The target is a bacterial DUF4143 domain-containing protein, possibly just one domain of it. Its binding site combines a largely hydrophobic patch of helix and strand with loops that carry arginines. The binder is a nanobody, and numbering runs sequentially along each chain, without an antibody scheme.

Target sequence: MSYYRTPAGVEIDFIIETAKRRPGSDPRVVAVEVKRAERWDRAWEKALLSLSASAGVKVERMIGVYCGTRAYRFGDVQVWPVADFVKALYGGDVF

Starting nanobody: QVQLQESGGGLVQPGGSLRLSCAASGTSSGDILMGWYRQAPGKERELVASIFLDEFPEYAESVEGRFTISRDNVKNTLYLQMNSLKPEDTAMYYCRDIFTGSWGQGTQVTVSS

Here is the predicted structure of the unmutated complex.
Amino acid sequence: MSYYRTPAGVEIDFIIETAKRRPGSDPRVVAVEVKRAERWDRAWEKALLSLSASAGVKVERMIGVYCGTRAYRFGDVQVWPVADFVKALYGGDVF
Amino acid sequence: QVQLQESGGGLVQPGGSLRLSCAASGTSSGDILMGWYRQAPGKERELVASIFLDEFPEYAESVEGRFTISRDNVKNTLYLQMNSLKPEDTAMYYCRDIFTGSWGQGTQVTVSS
């Protein structure tokens, strides 16, 4: 398992590679975007969807994290309150 | 790979304050999920406070309103400001990079009159 924080100005906040890369295969990742807003805006999913459509990577999960209280599922994008996301990280339920 | 070193512990009277520091060195994910744990004699280690992306703190109920977690990403240092200390806060306090699982060695806090 590998991870990195993306540079400032990049829409996706961090990416977790979930399995050791095999020669000749695409890396498999979980992509996470974090927003400070209390209301989720569907437009913020564009970077995740664009990454998922990209060649050279297999995005297993796309997760939006925000400061509201409700979880959503918009197609393949899961949207979690920050508190719920952090709790899932403790439990190993993200990757 | 990441090395964590706590400091700032000591003996303090009830109602007093202390500020704990945790310096991180080496390769670190300290801006994803960091936290403070404590362990009193004969008890299991418990989470006291955590901070996600240097912006989203969470606290154990027993310390809410008294403790403040923060991180300085320039100094790569995690802090725990502890106010209104009580005898039950007496414990060894540990810094943890929760995302990677790395632990510091601990700093003792003793609250006694």

Every structure and every effect on binding described here is computed, and none is measured. Each design makes substitutions in the incumbent, the best design so far, and is compared with it.

## Design 1: positions 29 and 56

The binder's Ser29, in CDR1, hydrogen-bonds to the target's Tyr3, while Phe56, in CDR2, rests against the target's Val34, Cys67 and Val82. True or false: Ser29 to Val with Phe56 to Ala strengthens predicted binding.

Result: False; predicted binding gets far weaker, and no reliable pose emerges. Valine lacks a hydroxyl and alanine lacks a ring, so either loss could be responsible.

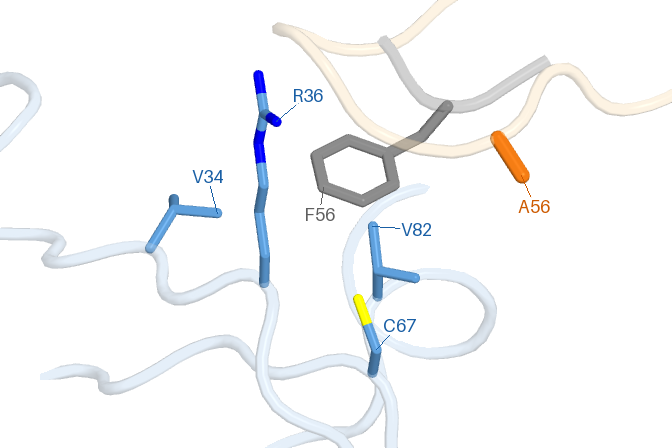
Phe56 to Ala, overlaid on the earlier pose near target Val34, Cys67 and Val82, with the old side chain gray, the new one orange and target residues blue. Each close-up shows one of several predicted models, with close polar atoms joined by dashes; some don't hold up in repeat predictions, and the text doesn't count them.

## Design 2: position 53

Leu53, in the binder's CDR2, touches the target's Arg5, Phe14 and Val34. What is Leu53 to Asp likely to do to binding?

Result: Likely diminish it greatly. The binder cannot be placed with confidence. Although an arginine is nearby, burying a carboxylate against Phe14 and Val34 probably costs too much.

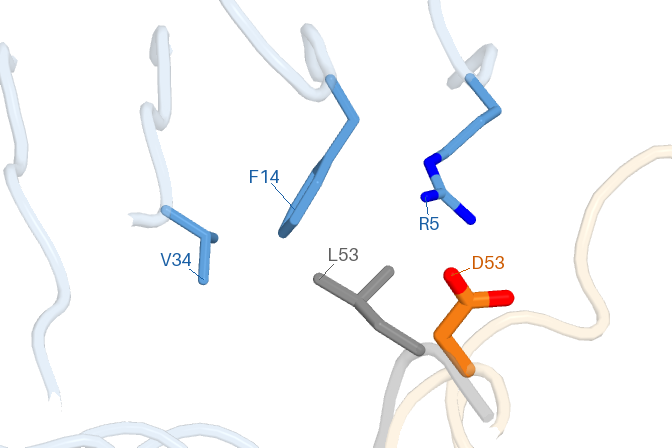
Leu53 to Asp, overlaid on the earlier pose, with target Arg5, Phe14 and Val34.

## Design 3: positions 31 and 56

The binder's Asp31, in CDR1, forms a salt bridge with the target's Arg5, and Phe56 lies against Val34, Cys67 and Val82. True or false: Asp31 to Glu with Phe56 to Leu changes predicted binding very little.

Result: False; predicted binding deteriorates sharply, leaving the pose uncertain. The substitutions preserve charge and hydrophobicity, so shape may matter, though their effects cannot be separated here.

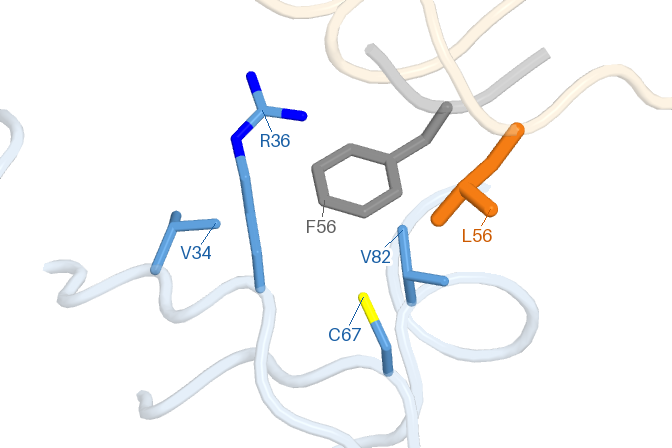
Phe56 to Leu, with target Val34, Arg36, Cys67 and Val82.

## Design 4: position 52

Phe52, in the binder's CDR2, sits among the target's Phe14, Val34, Val82, Phe85, Val86 and Leu89. Is Phe52 to Thr likely to strengthen binding?

Result: No, it probably weakens it severely. No dependable pose is found. A small, polar threonine would leave much of this hydrophobic pocket empty.

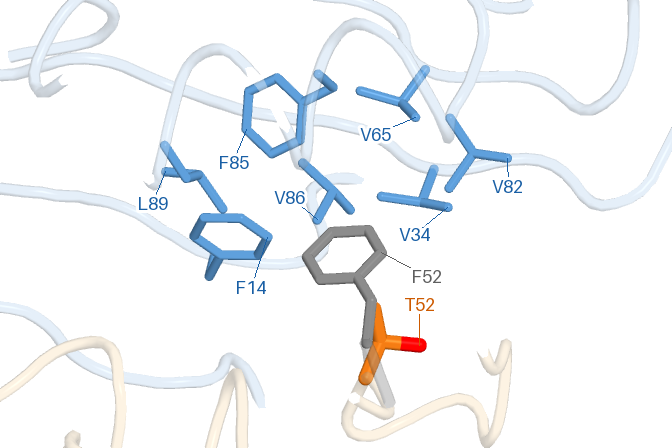
Phe52 to Thr, overlaid on the earlier pose, among target Phe14, Val34, Val82, Phe85, Val86 and Leu89.

## Design 5: position 99

Phe99, in the binder's CDR3, contacts the target's Tyr3, Ile16, Leu89 and Phe95. Can you tell whether Phe99 to Met improves or worsens predicted binding?

Result: It improves it in the prediction, and this design becomes the incumbent. Met99 keeps Tyr3, Leu89 and Phe95 but loses Ile16, and Ser29's backbone hydrogen bond to Tyr3 disappears. The contacts do not explain the gain; a flexible chain may simply fit more comfortably than a ring.

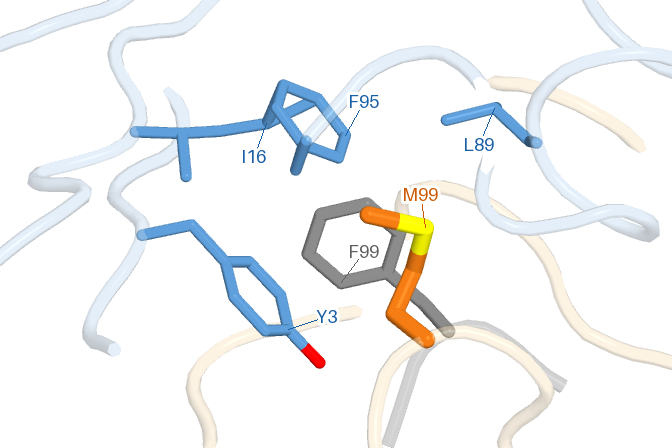
Phe99 to Met, with target Tyr3, Ile16, Leu89 and Phe95.

## Design 6: positions 33 and 54

The binder's Leu33, in CDR1, meets the target's Val86, Leu89 and Tyr90. In the incumbent, Asp54 of CDR2 pairs with the target's Arg5. Suppose Leu33 to Val and Asp54 to Gly were present. Would predicted binding be poorer?

Result: Yes, a poorer binder is predicted. Val33 reaches only Leu89 and Gly54 makes no lasting contact, although Met99 gains Ile16. Shorter reach, the lost salt bridge or both could be to blame.

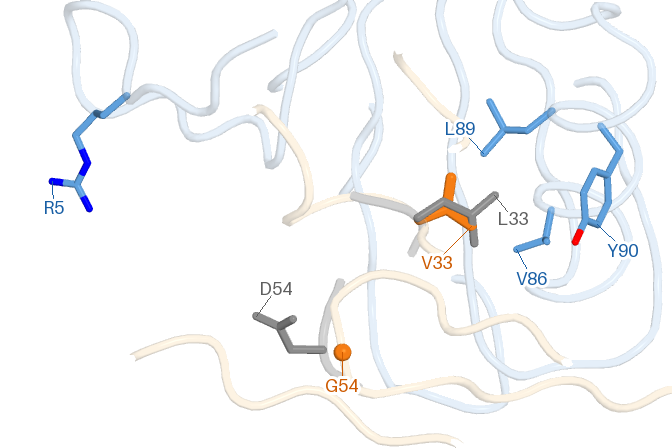
Leu33 to Val and Asp54 to Gly, with target Arg5, Val86, Leu89 and Tyr90.

## Design 7: position 32

Ile32, in the binder's CDR1, leans on the target's Tyr3 and Phe14. True or false: Ile32 to Met strengthens predicted binding.

Result: False; predicted binding gets weaker. Met32 touches the same residues, so the contacts offer no explanation. Branched isoleucine may hold the loop more firmly.

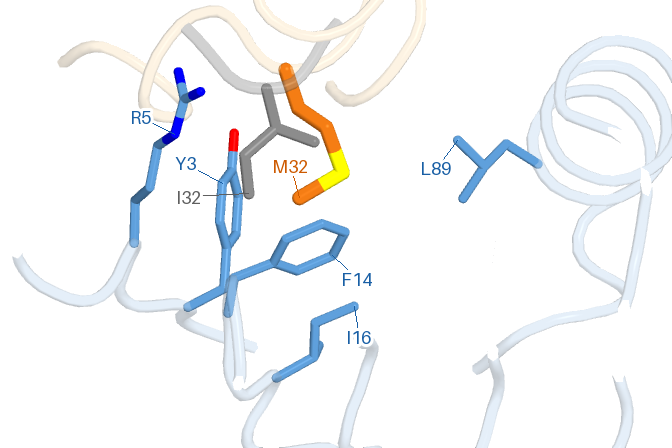
Ile32 to Met, with target residues including Tyr3 and Phe14.

## Design 8: positions 53 and 97

The binder's Leu53 lies against the target's Arg5, Phe14 and Val34, while Asp97, in CDR3, only grazes Tyr3. What is Leu53 to Phe with Asp97 to His likely to do to binding?

Result: Likely diminish it greatly, with no trustworthy pose. A ring may crowd the space leucine fills, but histidine could also disturb CDR3.

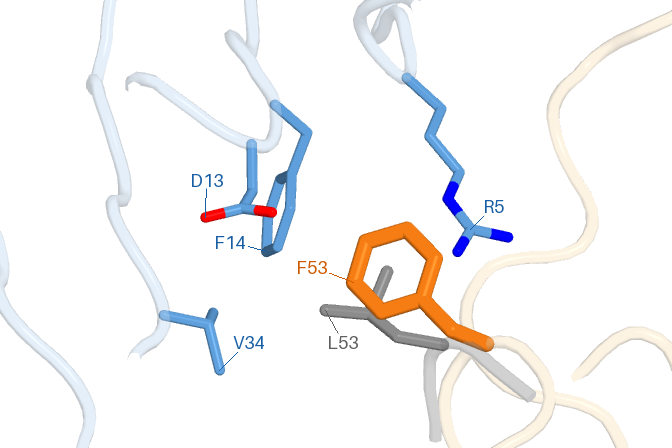
Leu53 to Phe, overlaid on the earlier pose, with target Arg5, Asp13, Phe14 and Val34.

## Design 9: position 56

The binder's Phe56 still meets the target's Val34, Cys67 and Val82. True or false: compared with the incumbent, Phe56 to Tyr changes predicted binding very little.

Result: False; predicted binding deteriorates. Tyr56 keeps Cys67 and Val82 but loses Val34. The added hydroxyl may sit poorly on this nonpolar surface and displace the ring.

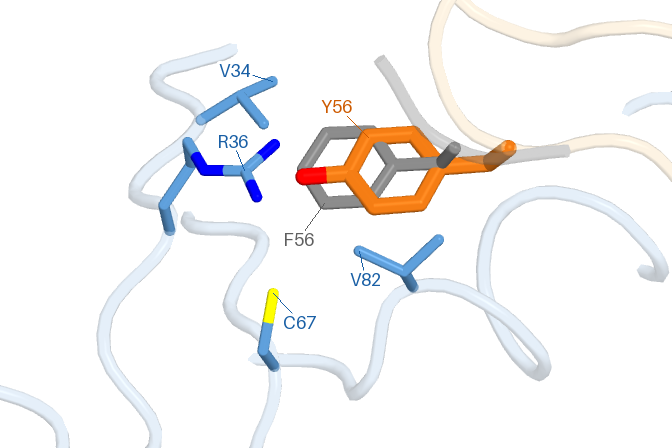
Phe56 to Tyr, with target Val34, Arg36, Cys67 and Val82.

## Design 10: position 31

The binder's Asp31 pairs with the target's Arg5. Is Asp31 to Asn likely to strengthen binding?

Result: No, it is probably neutral, and the incumbent stays. Asn31 has no persistent target contact, which suggests the salt bridge contributes little, as is common when water competes for the charges.

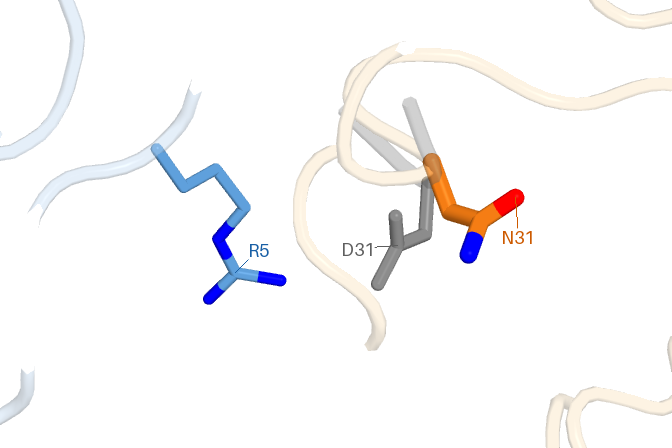
Asp31 to Asn, with target Arg5.

## Design 11: positions 52 and 58

The binder's Phe52 fills the pocket around the target's Phe14 and Phe85, and Glu58, in CDR2, just brushes Ala83. Can you tell whether Phe52 to Ile with Glu58 to Gln improves or worsens predicted binding?

Result: It worsens it greatly in the prediction, and the pose is unresolved. Given the threonine result, losing the ring is the likelier cause, although Gln58 may contribute.

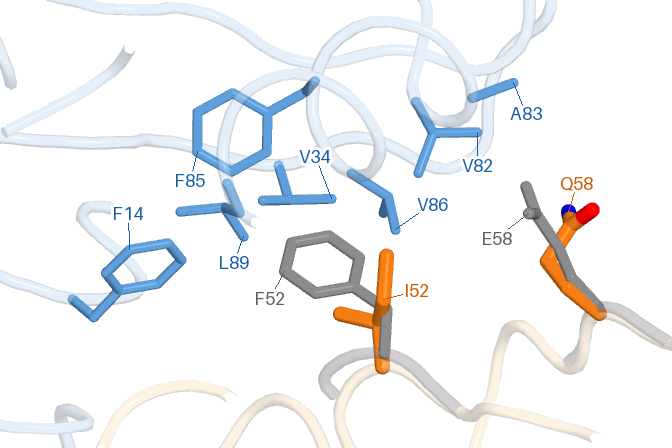
Phe52 to Ile and Glu58 to Gln, overlaid on the earlier pose, with target residues including Phe14, Ala83 and Phe85.

## Design 12: positions 31 and 50

The binder's Asp31 pairs with the target's Arg5, and Ser50, in CDR2, hydrogen-bonds to Tyr90. Suppose Asp31 to Asn and Ser50 to Leu were present. Would predicted binding be poorer?

Result: No, a better binder is predicted, and both substitutions join Met99 in the incumbent. Asn31 again lacks a steady contact, while Leu50 presses against Tyr90. The binder shifts: Glu58 also meets Tyr90, and framework residues Leu47 and Ala60 gain backbone hydrogen bonds to it. Leu33 loses Val86 and Tyr90, and Phe52 loses Val34. Since Asn31 alone is neutral, Leu50 probably drives the gain by helping enclose the tyrosine.

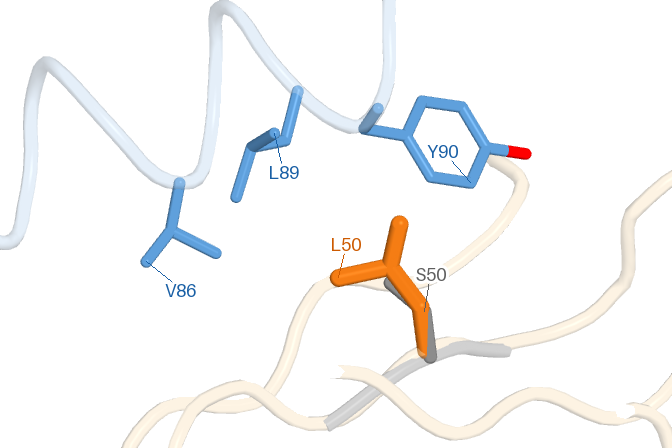
Ser50 to Leu, with the old binder overlaid on the new pose, beside target Val86, Leu89 and Tyr90.

## Design 13: positions 58 and 59

The binder's Glu58 now rests on the target's Tyr90, which neighboring Tyr59 scarcely reaches. True or false: Glu58 to Trp with Tyr59 to Val strengthens predicted binding.

Result: False; predicted binding gets far weaker. Neither new residue holds a contact. The binder moves, and although its Leu33 and Tyr37 pick up Tyr90, the backbone hydrogen bonds from Leu47 and Ala60 vanish. Either substitution could upset that arrangement.

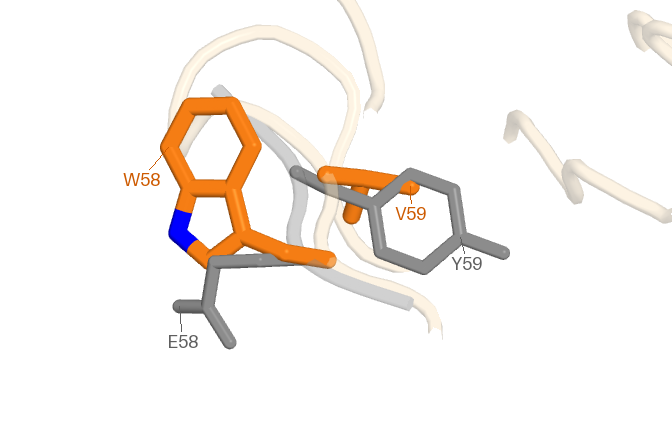
Glu58 to Trp and Tyr59 to Val, with the old binder overlaid on the new pose and no target residue near enough to draw.

## Design 14: positions 55 and 57

In the binder's CDR2, Glu55 forms a salt bridge with the target's Arg36, and Pro57 lightly touches Val86. What is Glu55 to Lys with Pro57 to Tyr likely to do to binding?

Result: Likely diminish it greatly; no convincing pose remains. Lysine would repel Arg36, and removing proline could loosen the loop, but neither effect is isolated.

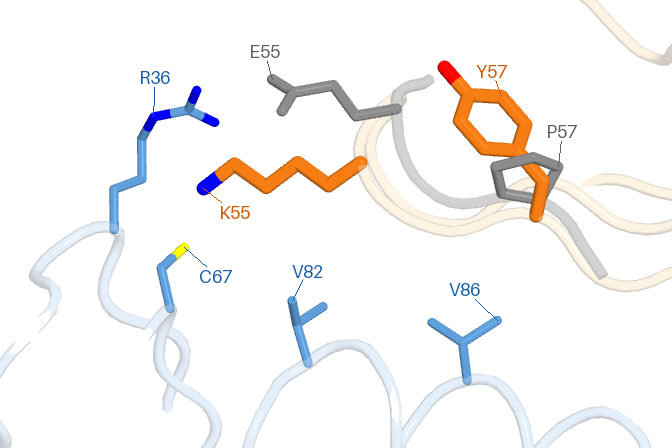
Glu55 to Lys and Pro57 to Tyr, overlaid on the earlier pose, with target Arg36, Cys67, Val82 and Val86.

## Design 15: position 100

Thr100, in the binder's CDR3, sits against the target's Tyr3. True or false: compared with the incumbent, Thr100 to Leu changes predicted binding very little.

Result: True, so the incumbent stays. Leu100 also touches Tyr3, and its extra hydrophobic bulk apparently finds nothing more to cover.

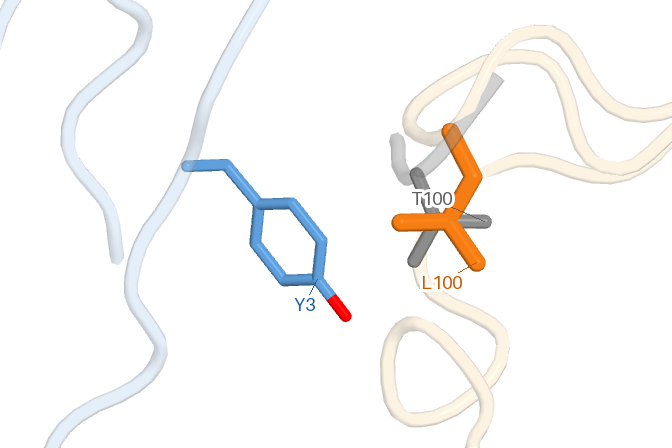
Thr100 to Leu, with target Tyr3.

## Design 16: positions 50 and 55

The binder's Leu50 lies on the target's Tyr90, and Glu55 pairs with Arg36. Is Leu50 to Val with Glu55 to Trp likely to strengthen binding?

Result: No, it probably weakens it. Trp55 spreads over Val34, Arg36, Cys67 and Val82, while Val50 only skims Val86. The pose shifts, restoring some earlier contacts but losing Glu58's packing and the backbone hydrogen bonds at Tyr90. The added surface apparently cannot offset these losses and the missing salt bridge.

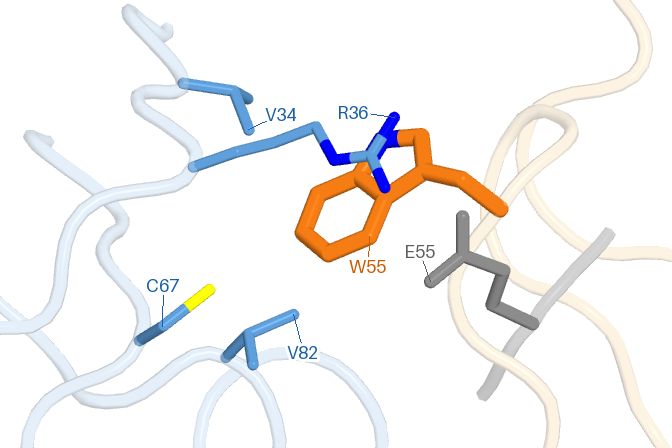
Glu55 to Trp, with target Val34, Arg36, Cys67 and Val82.

## Design 17: position 56

In the incumbent, the binder's Phe56 touches just the target's Val82. Can you tell whether Phe56 to Leu improves or worsens predicted binding?

Result: It worsens it greatly in the prediction, leaving no credible pose. So sparse a contact hardly explains this; the ring may also support CDR2's shape. Leu56 alone could therefore account for design 3.

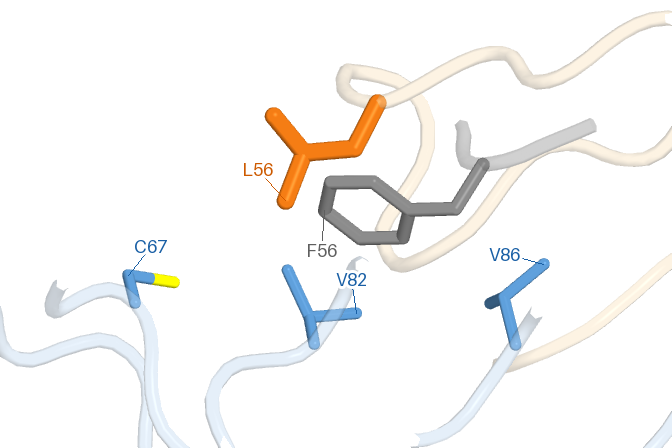
Phe56 to Leu, with target Cys67, Val82 and Val86.

## What this target wants

The overall best is design 12, carrying Asp31 to Asn, Ser50 to Leu and Phe99 to Met. Its predicted binding is far better than the starting nanobody's, with moderate confidence in the interface.

Final nanobody: QVQLQESGGGLVQPGGSLRLSCAASGTSSGNILMGWYRQAPGKERELVALIFLDEFPEYAESVEGRFTISRDNVKNTLYLQMNSLKPEDTAMYYCRDIMTGSWGQGTQVTVSS

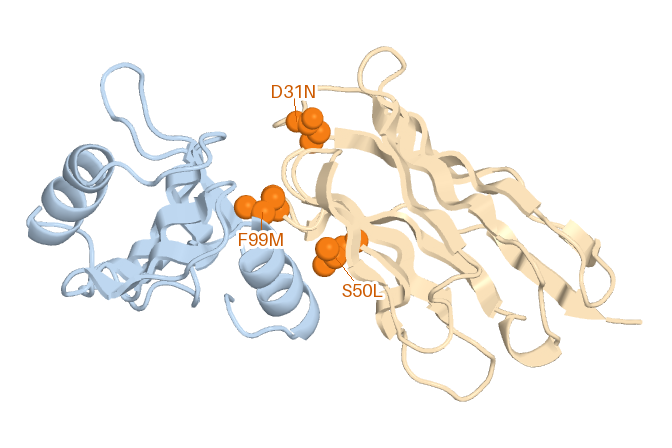
The final complex, with the target pale blue, the binder pale orange and side chains that differ from the start as orange spheres.

The predictions favor phenylalanine at binder position 52, filling the pocket of target Phe14, Val82, Phe85, Val86 and Leu89, and at 56, beside Val82. They favor enclosing the target's Tyr90 with Leu50, Glu58 and backbone hydrogen bonds from Leu47 and Ala60. Near the target's Tyr3, they prefer flexible methionine at 99 and branched isoleucine at 32, while 100 accepts threonine or leucine.

The charge at binder position 31 looks dispensable. Keeping Leu33 against the target's Leu89 and Glu55 opposite Arg36 is prudent, though both are tested only in combination. The predictions argue against aspartate at 53, smaller side chains at 52 or 56, a hydroxyl on the ring at 56, and changes that loosen the hold on Tyr90.